Our target is a pantothenate kinase from a flowering plant of the Pentapetalae, the enzyme that begins coenzyme A synthesis. The site is mostly helical, a stretch of aromatic and aliphatic side chains bordered by lysines, arginine and histidine.

Here is the target sequence: MVWYIIPKATGGGAFKFADLFKEKLGILFDKEDEMCSLVGGVNFLLKTVPREAFTYLDGQKKFVEIDHNDLYPYLLVNIGSGVSMIKVDGDGKYERISGTSLGGGTFLGLGKLLTKCKSFDELLELSHHGNNRVIDMLVGDIYGGTDYSKIGLSSTAIASSFGKAISDGKELEDYQPEDVARSLLRMISNNIGQIAYLNALRFGLKRIFFGGFFIRGLEYTMDTISVAVHFWSRGEAKAMFLRHEGFLGALGAFTSYNDQSHNDLKPHHHTVQRAILNCSGHNFRHIPVTSNLNESETIECSINLV

We start from this three-helix, 70-residue minibinder: SLLEEVLQKARSGNPEDIKEAMEMVTEYFDNLIKKVEKQPDDEDNKELIRFLKSQQRQFIEFFEDILEDQ

Predicted starting complex, target first:
Amino acid sequence: MVWYIIPKATGGGAFKFADLFKEKLGILFDKEDEMCSLVGGVNFLLKTVPREAFTYLDGQKKFVEIDHNDLYPYLLVNIGSGVSMIKVDGDGKYERISGTSLGGGTFLGLGKLLTKCKSFDELLELSHHGNNRVIDMLVGDIYGGTDYSKIGLSSTAIASSFGKAISDGKELEDYQPEDVARSLLRMISNNIGQIAYLNALRFGLKRIFFGGFFIRGLEYTMDTISVAVHFWSRGEAKAMFLRHEGFLGALGAFTSYNDQSHNDLKPHHHTVQRAILNCSGHNFRHIPVTSNLNESETIECSINLV
Amino acid sequence: SLLEEVLQKARSGNPEDIKEAMEMVTEYFDNLIKKVEKQPDDEDNKELIRFLKSQQRQFIEFFEDILEDQ
Repeated sequence: MVWYIIPKATGGGAFKFADLFKEKLGILFDKEDEMCSLVGGVNFLLKTVPREAFTYLDGQKKFVEIDHNDLYPYLLVNIGSGVSMIKVDGDGKYERISGTSLGGGTFLGLGKLLTKCKSFDELLELSHHGNNRVIDMLVGDIYGGTDYSKIGLSSTAIASSFGKAISDGKELEDYQPEDVARSLLRMISNNIGQIAYLNALRFGLKRIFFGGFFIRGLEYTMDTISVAVHFWSRGEAKAMFLRHEGFLGALGAFTSYNDQSHNDLKPHHHTVQRAILNCSGHNFRHIPVTSNLNESETIECSINLV
Repeated sequence: SLLEEVLQKARSGNPEDIKEAMEMVTEYFDNLIKKVEKQPDDEDNKELIRFLKSQQRQFIEFFEDILEDQ
């Protein structure tokens, strides 16, 4: 699935964009083309657009100036249905080094089961009106409304996702759907931020960029991710986001369609034209996810990914 | 490739190159939209056309943004 193709209910509640592209336009999406396009787009934005990157913490958006000679290496965290974590070493040089299955698909899946929402956009809209303090156990709940300053946790940081839902006598119907949706959003965002920073630390990466349709400039997602990165790095790292998320989505769609404009390619073999973009899709080796494995000339086929 | 030319024109910082890139992208998506419009009209085609128009707009807005920064 293309990173920025947003799942959407249509007519019957089913999302079928990949099938529609194949059926109506004869275009097959390729994971390698998608990742190459994404990495190339991010590198293009960071090198071409002044003040493209920004941090978001405590309701404050701050643009970051990045020296093009000091951009690499960095971690790119792509948050789609699942989460991919990509080490970018240069133009056309990238490797997927990690990921997690707890992404936008988990948010939507649990949201549908717990709130009866039928689409991602509906669930996000619910979450805007929710209050996660009703369901989550926060640091302030443990320390009498104050921060836990010994480890830099604010009173609003999550101590236990859904931790207040343990109470006897409460059923799902006793909770507001918007509060459930908000708690789900913060749970997913907080864990993504933690896992991303731990991978950046493992690989010695000082820059972490977060993107994907799950983010889409949503303040609560950016804030939760930023808090997690700030805590685990002890303030030495900051989560960064991109101004032009929409362009990255459109670039992925544009790359996929470009092959068809060149004519008589077989639908299942359109991947050849991705070489024109060629952001080093030649990096097809799997990355070990364990702490004591190094990349070798021959990548092991059994990688313990979530 | 078309994509490589579009990005190179955008990278140049030249307003005329950026305007050319915008025209190239507009035509590319217009052609895809026309291909879907020639097929029998149903809900799937309508949704696909809305999606293609949305992606075209995202591209154009990006180019407009960087053109204003000139």

Every structure here is computed, and every effect comes from comparing predicted interfaces, not from measurement. Each mutation is made on the best design so far.

We begin with Y28I, in the binder's second helix, and the variant is predicted to bind less strongly than the starting design. Tyrosine lies against the target's F254 and Y257 and hydrogen-bonds to their backbone. Isoleucine still touches both, but has no hydroxyl, and the pose shifts. The lost hydrogen bonds may be the cost, so Y28 stays.

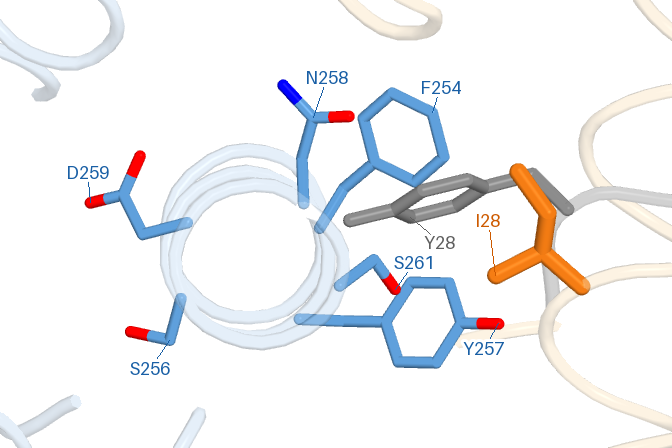
Y28I beside target F254, Y257 and N258, with the old side chain gray, the new one orange and target residues blue. Here and below, any dashes link polar atoms that lie close in one sampled model; the text goes by what most predictions agree on, which may be fewer bonds.

Further along that helix, K35P has essentially no effect on predicted binding. Lysine rests on the target's L25, whereas proline makes no lasting contact, and the binder's Q39 also lets go of target K24. Those contacts seem dispensable, but with nothing gained, we keep lysine.

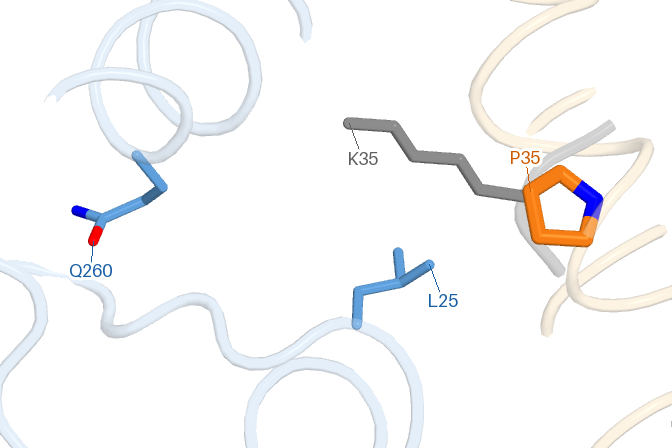
K35P with target L25 and Q260.

With L7W, in the first helix, the modelled binder holds the target less firmly. Leucine touches the target's F44, and tryptophan reaches both F44 and L251. The contacts alone don't explain the loss, though the bulky ring may fit awkwardly. Leucine remains.

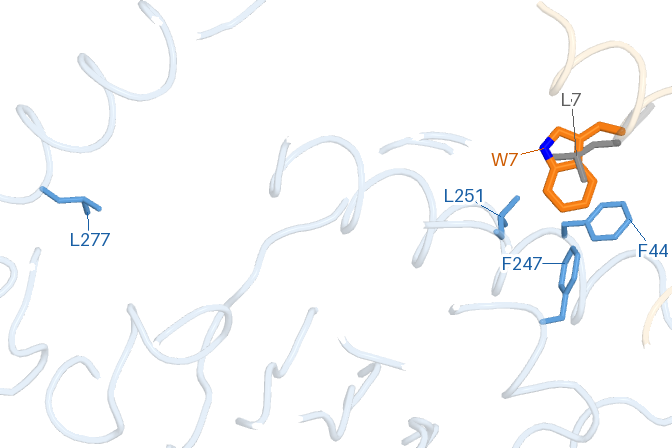
L7W near target F44, F247 and L251.

Introducing A10I, one turn along, increases the binder's predicted affinity. Alanine only grazes the target's F44 and T48, while isoleucine settles against F44, plausibly filling spare room with nonpolar surface. Elsewhere, the binder's L3 and E4 pick up contacts around target A275, and its F62 leaves F44. We carry A10I forward.

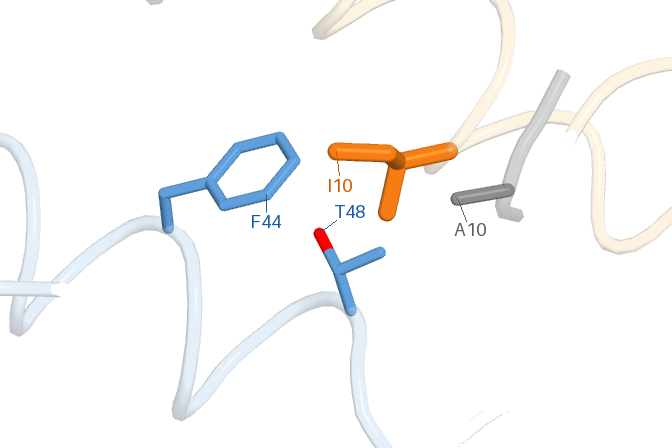
A10I facing target F44 and T48.

Now to the third helix, where the F51L variant is predicted to bind more strongly than the best design so far. Phenylalanine contacts the target's I5, F17, F21 and A253; leucine keeps F17 and F21 and adds P7. The pose shifts, and the first helix gives up its contacts around A275, bringing binder L3 and V6 onto target F44 and binder L7 onto target T48. Removing the ring may let the whole binder seat better. We keep this mutation too.

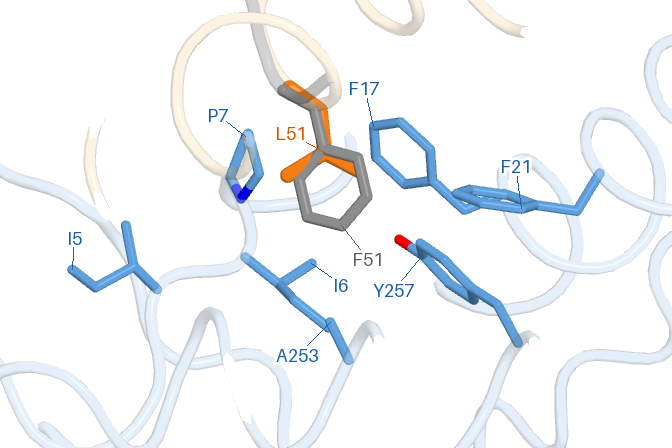
F51L among target I5, P7, F17, F21 and A253.

Q55E, a turn further on, is strongly unfavorable for computed binding. Yet glutamine and glutamate both lie against the target's Y257 and hydrogen-bond to it, so lost contacts aren't the explanation. A likely cause is the price of drawing a negative charge out of water into largely nonpolar surroundings. Glutamine stays.

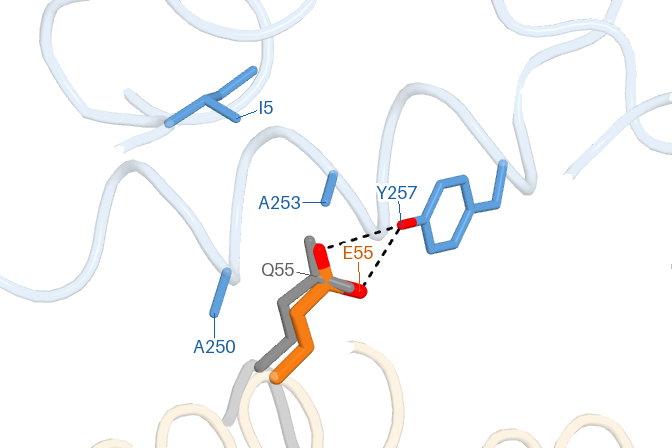
Q55E beside target A250, A253 and Y257.

With F59L, also in the third helix, the binder is expected to hold the target more firmly. Both side chains touch the target's L251 and F254, but leucine trades F44 for A250, and the binder's F29 comes off F254. Perhaps the smaller, branched side chain fits this target helix more comfortably. F59L joins A10I and F51L.

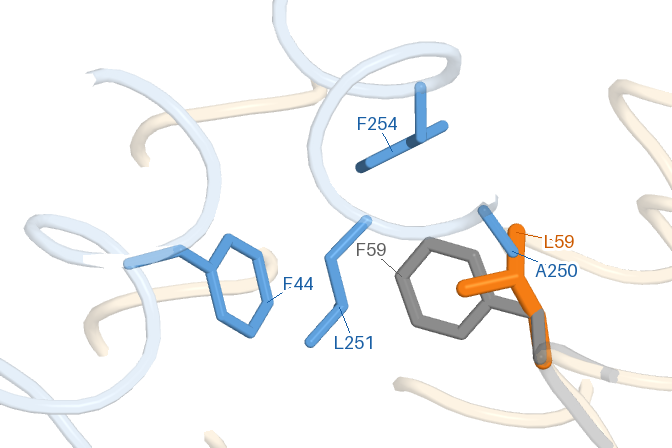
F59L among target F44, A250, L251 and F254.

Introducing N45W, near the start of the third helix, leaves predicted affinity about the same. Asparagine hydrogen-bonds to the target's K24, whereas tryptophan leans on L20 and K24 without that bond. The binder's D44, L48 and L51 each lose a contact, so gains and losses may cancel. We keep asparagine.

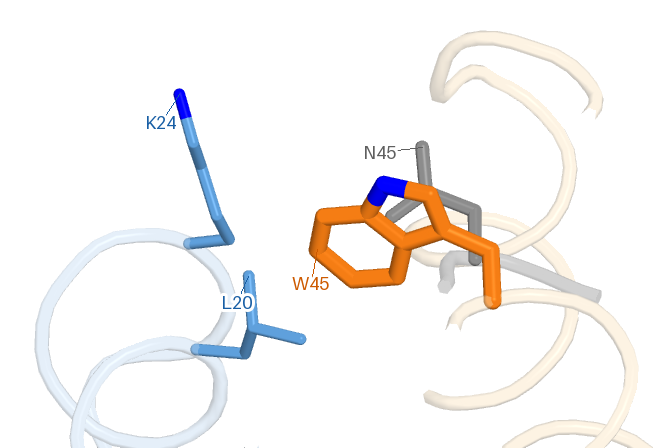
N45W next to target L20 and K24.

At the same position, the N45Q variant is modelled to bind about as strongly as the best design so far. The longer amide has no stable contact with the target, which suggests that the hydrogen bond to K24 adds little. Again N45 stays.

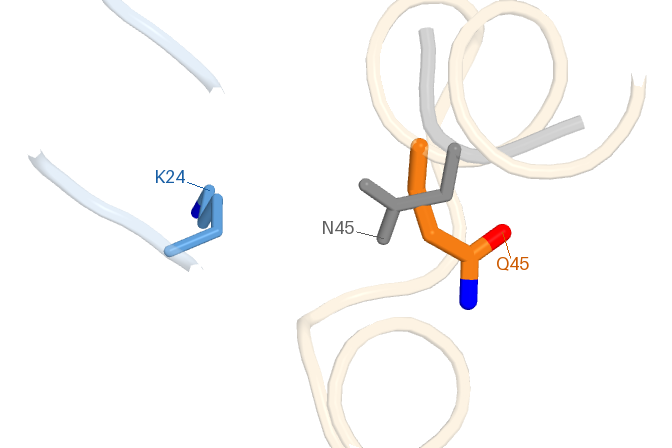
N45Q with target K24.

D69E, near the binder's C terminus, makes no appreciable difference to predicted binding. Both acids form a salt bridge with the target's R243. Glutamate adds a hydrogen bond to target H244, which binder I66 now touches too, but binder D65 loses its own bond there. It looks like an even exchange, and it isn't carried forward.

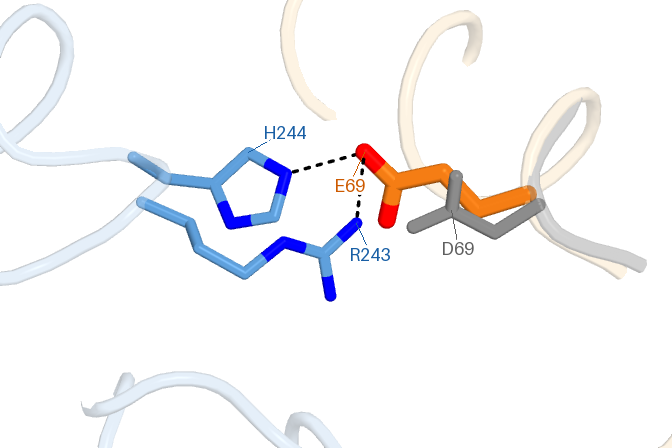
D69E beside target R243 and H244.

With E47L, early in the third helix, the modelled binder holds the target about as firmly as before. Either side chain rests on the target's F17. Glutamate's methylene groups may already supply the nonpolar contact this spot can use, and glutamate remains.

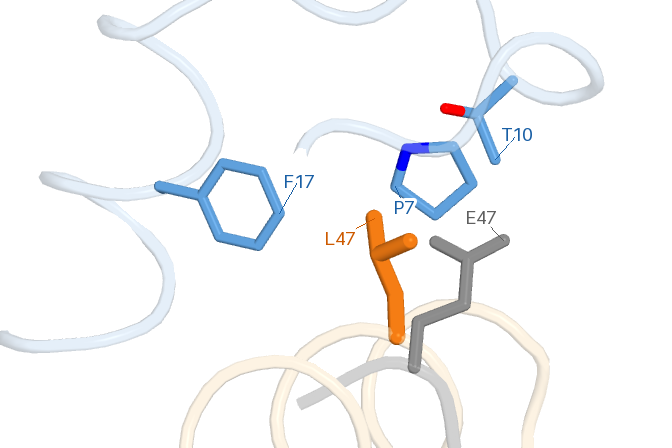
E47L near target P7, T10 and F17.

Introducing D65H, late in that helix, leaves computed affinity essentially unchanged. Aspartate hydrogen-bonds to the target's H244, which histidine merely brushes. This bond appears to be worth little, perhaps because water competes for it. We keep D65.

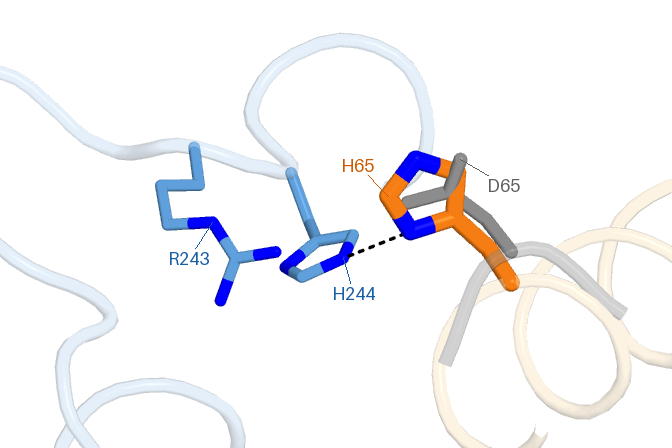
D65H with target R243 and H244.

Back in the first helix, the I10H variant is predicted to bind far less strongly than the best design so far. Isoleucine by now sits against both F44 and T48 of the target. Histidine keeps F44 and hydrogen-bonds to T48, but the binder's L3 and V6 lose F44, and its L7 loses T48. A polar ring seems to unsettle this helix's packing, and new contacts from binder Y28 and F29 evidently don't compensate. Isoleucine stays.

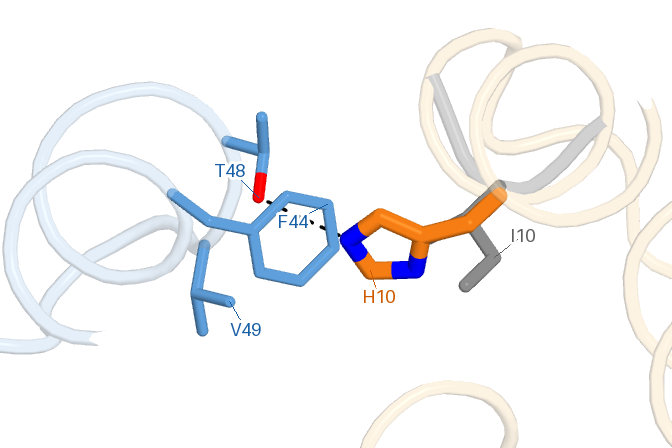
I10H near target F44, T48 and V49, with the old binder laid onto the new pose.

I10M is about neutral for predicted binding. Methionine keeps the target's T48 but not F44. The binder's L7 and L59 each lose a contact, and its R11 comes near the like-charged target K47. A flexible nonpolar side chain is apparently tolerated despite all that, but it doesn't replace isoleucine.

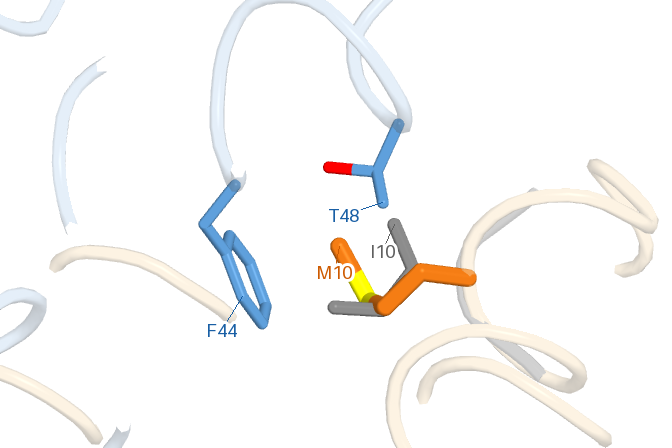
I10M beside target F44 and T48, with the old binder superimposed on the new pose.

With L51Q, in the third helix, the binder is expected to hold the target about as firmly. Leucine contacts the target's F17 and F21, while glutamine hardly reaches F17. So the earlier gain here probably owes more to removing phenylalanine than to leucine's own contacts. L51 is retained.

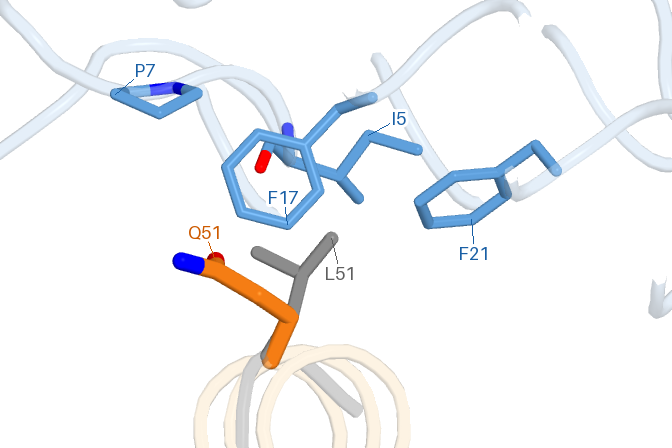
L51Q among target I5, P7, F17 and F21.

Introducing I10V into the first helix leaves predicted affinity much as it is. The shorter valine touches the target's T48 and gives up F44, as methionine does. Nonpolar character may therefore matter more here than reaching F44. We stay with isoleucine.

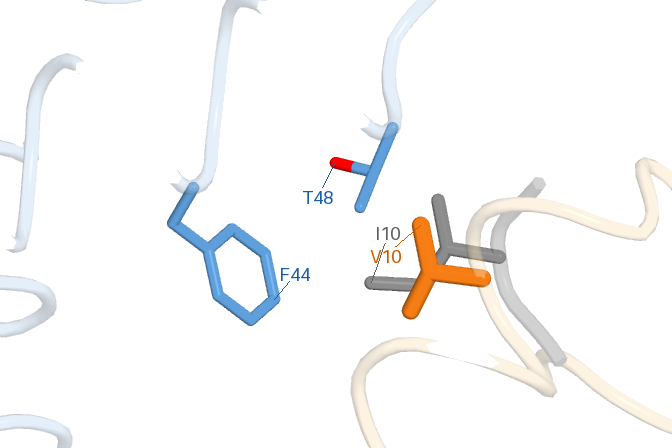
I10V facing target F44 and T48.

The best design overall carries A10I, F51L and F59L. It is predicted to bind far better than the starting design, through a confidently modelled interface.

Here is its sequence: SLLEEVLQKIRSGNPEDIKEAMEMVTEYFDNLIKKVEKQPDDEDNKELIRLLKSQQRQLIEFFEDILEDQ

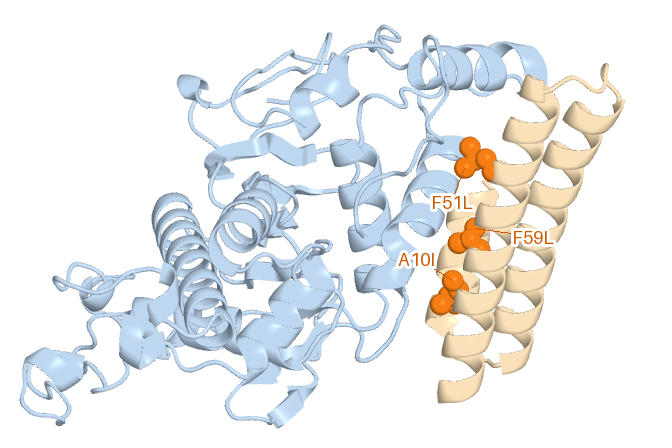
The final complex, with the target pale blue, the binder pale orange, and the side chains from A10I, F51L and F59L as orange spheres.

So what does this target want from a binder? The predictions favor a broad nonpolar face. The binder's L3, V6, L7 and I10 gather around target F44 and T48, its L59 and F62 together cover F247, L251 and F254, and its L48 and L52 meet the patch around F21. They favor a medium-sized nonpolar side chain at binder position 10, and leucine over the aromatic residues tried at 7, 51 and 59, although glutamine also serves at 51.

Near target Y257, they favor tyrosine at binder position 28 and neutral glutamine at 55, while positions 35, 45, 47, 65 and 69 tolerate the mutations tried. Above all, the predictions argue against a negative charge at 55 and a polar ring at 10.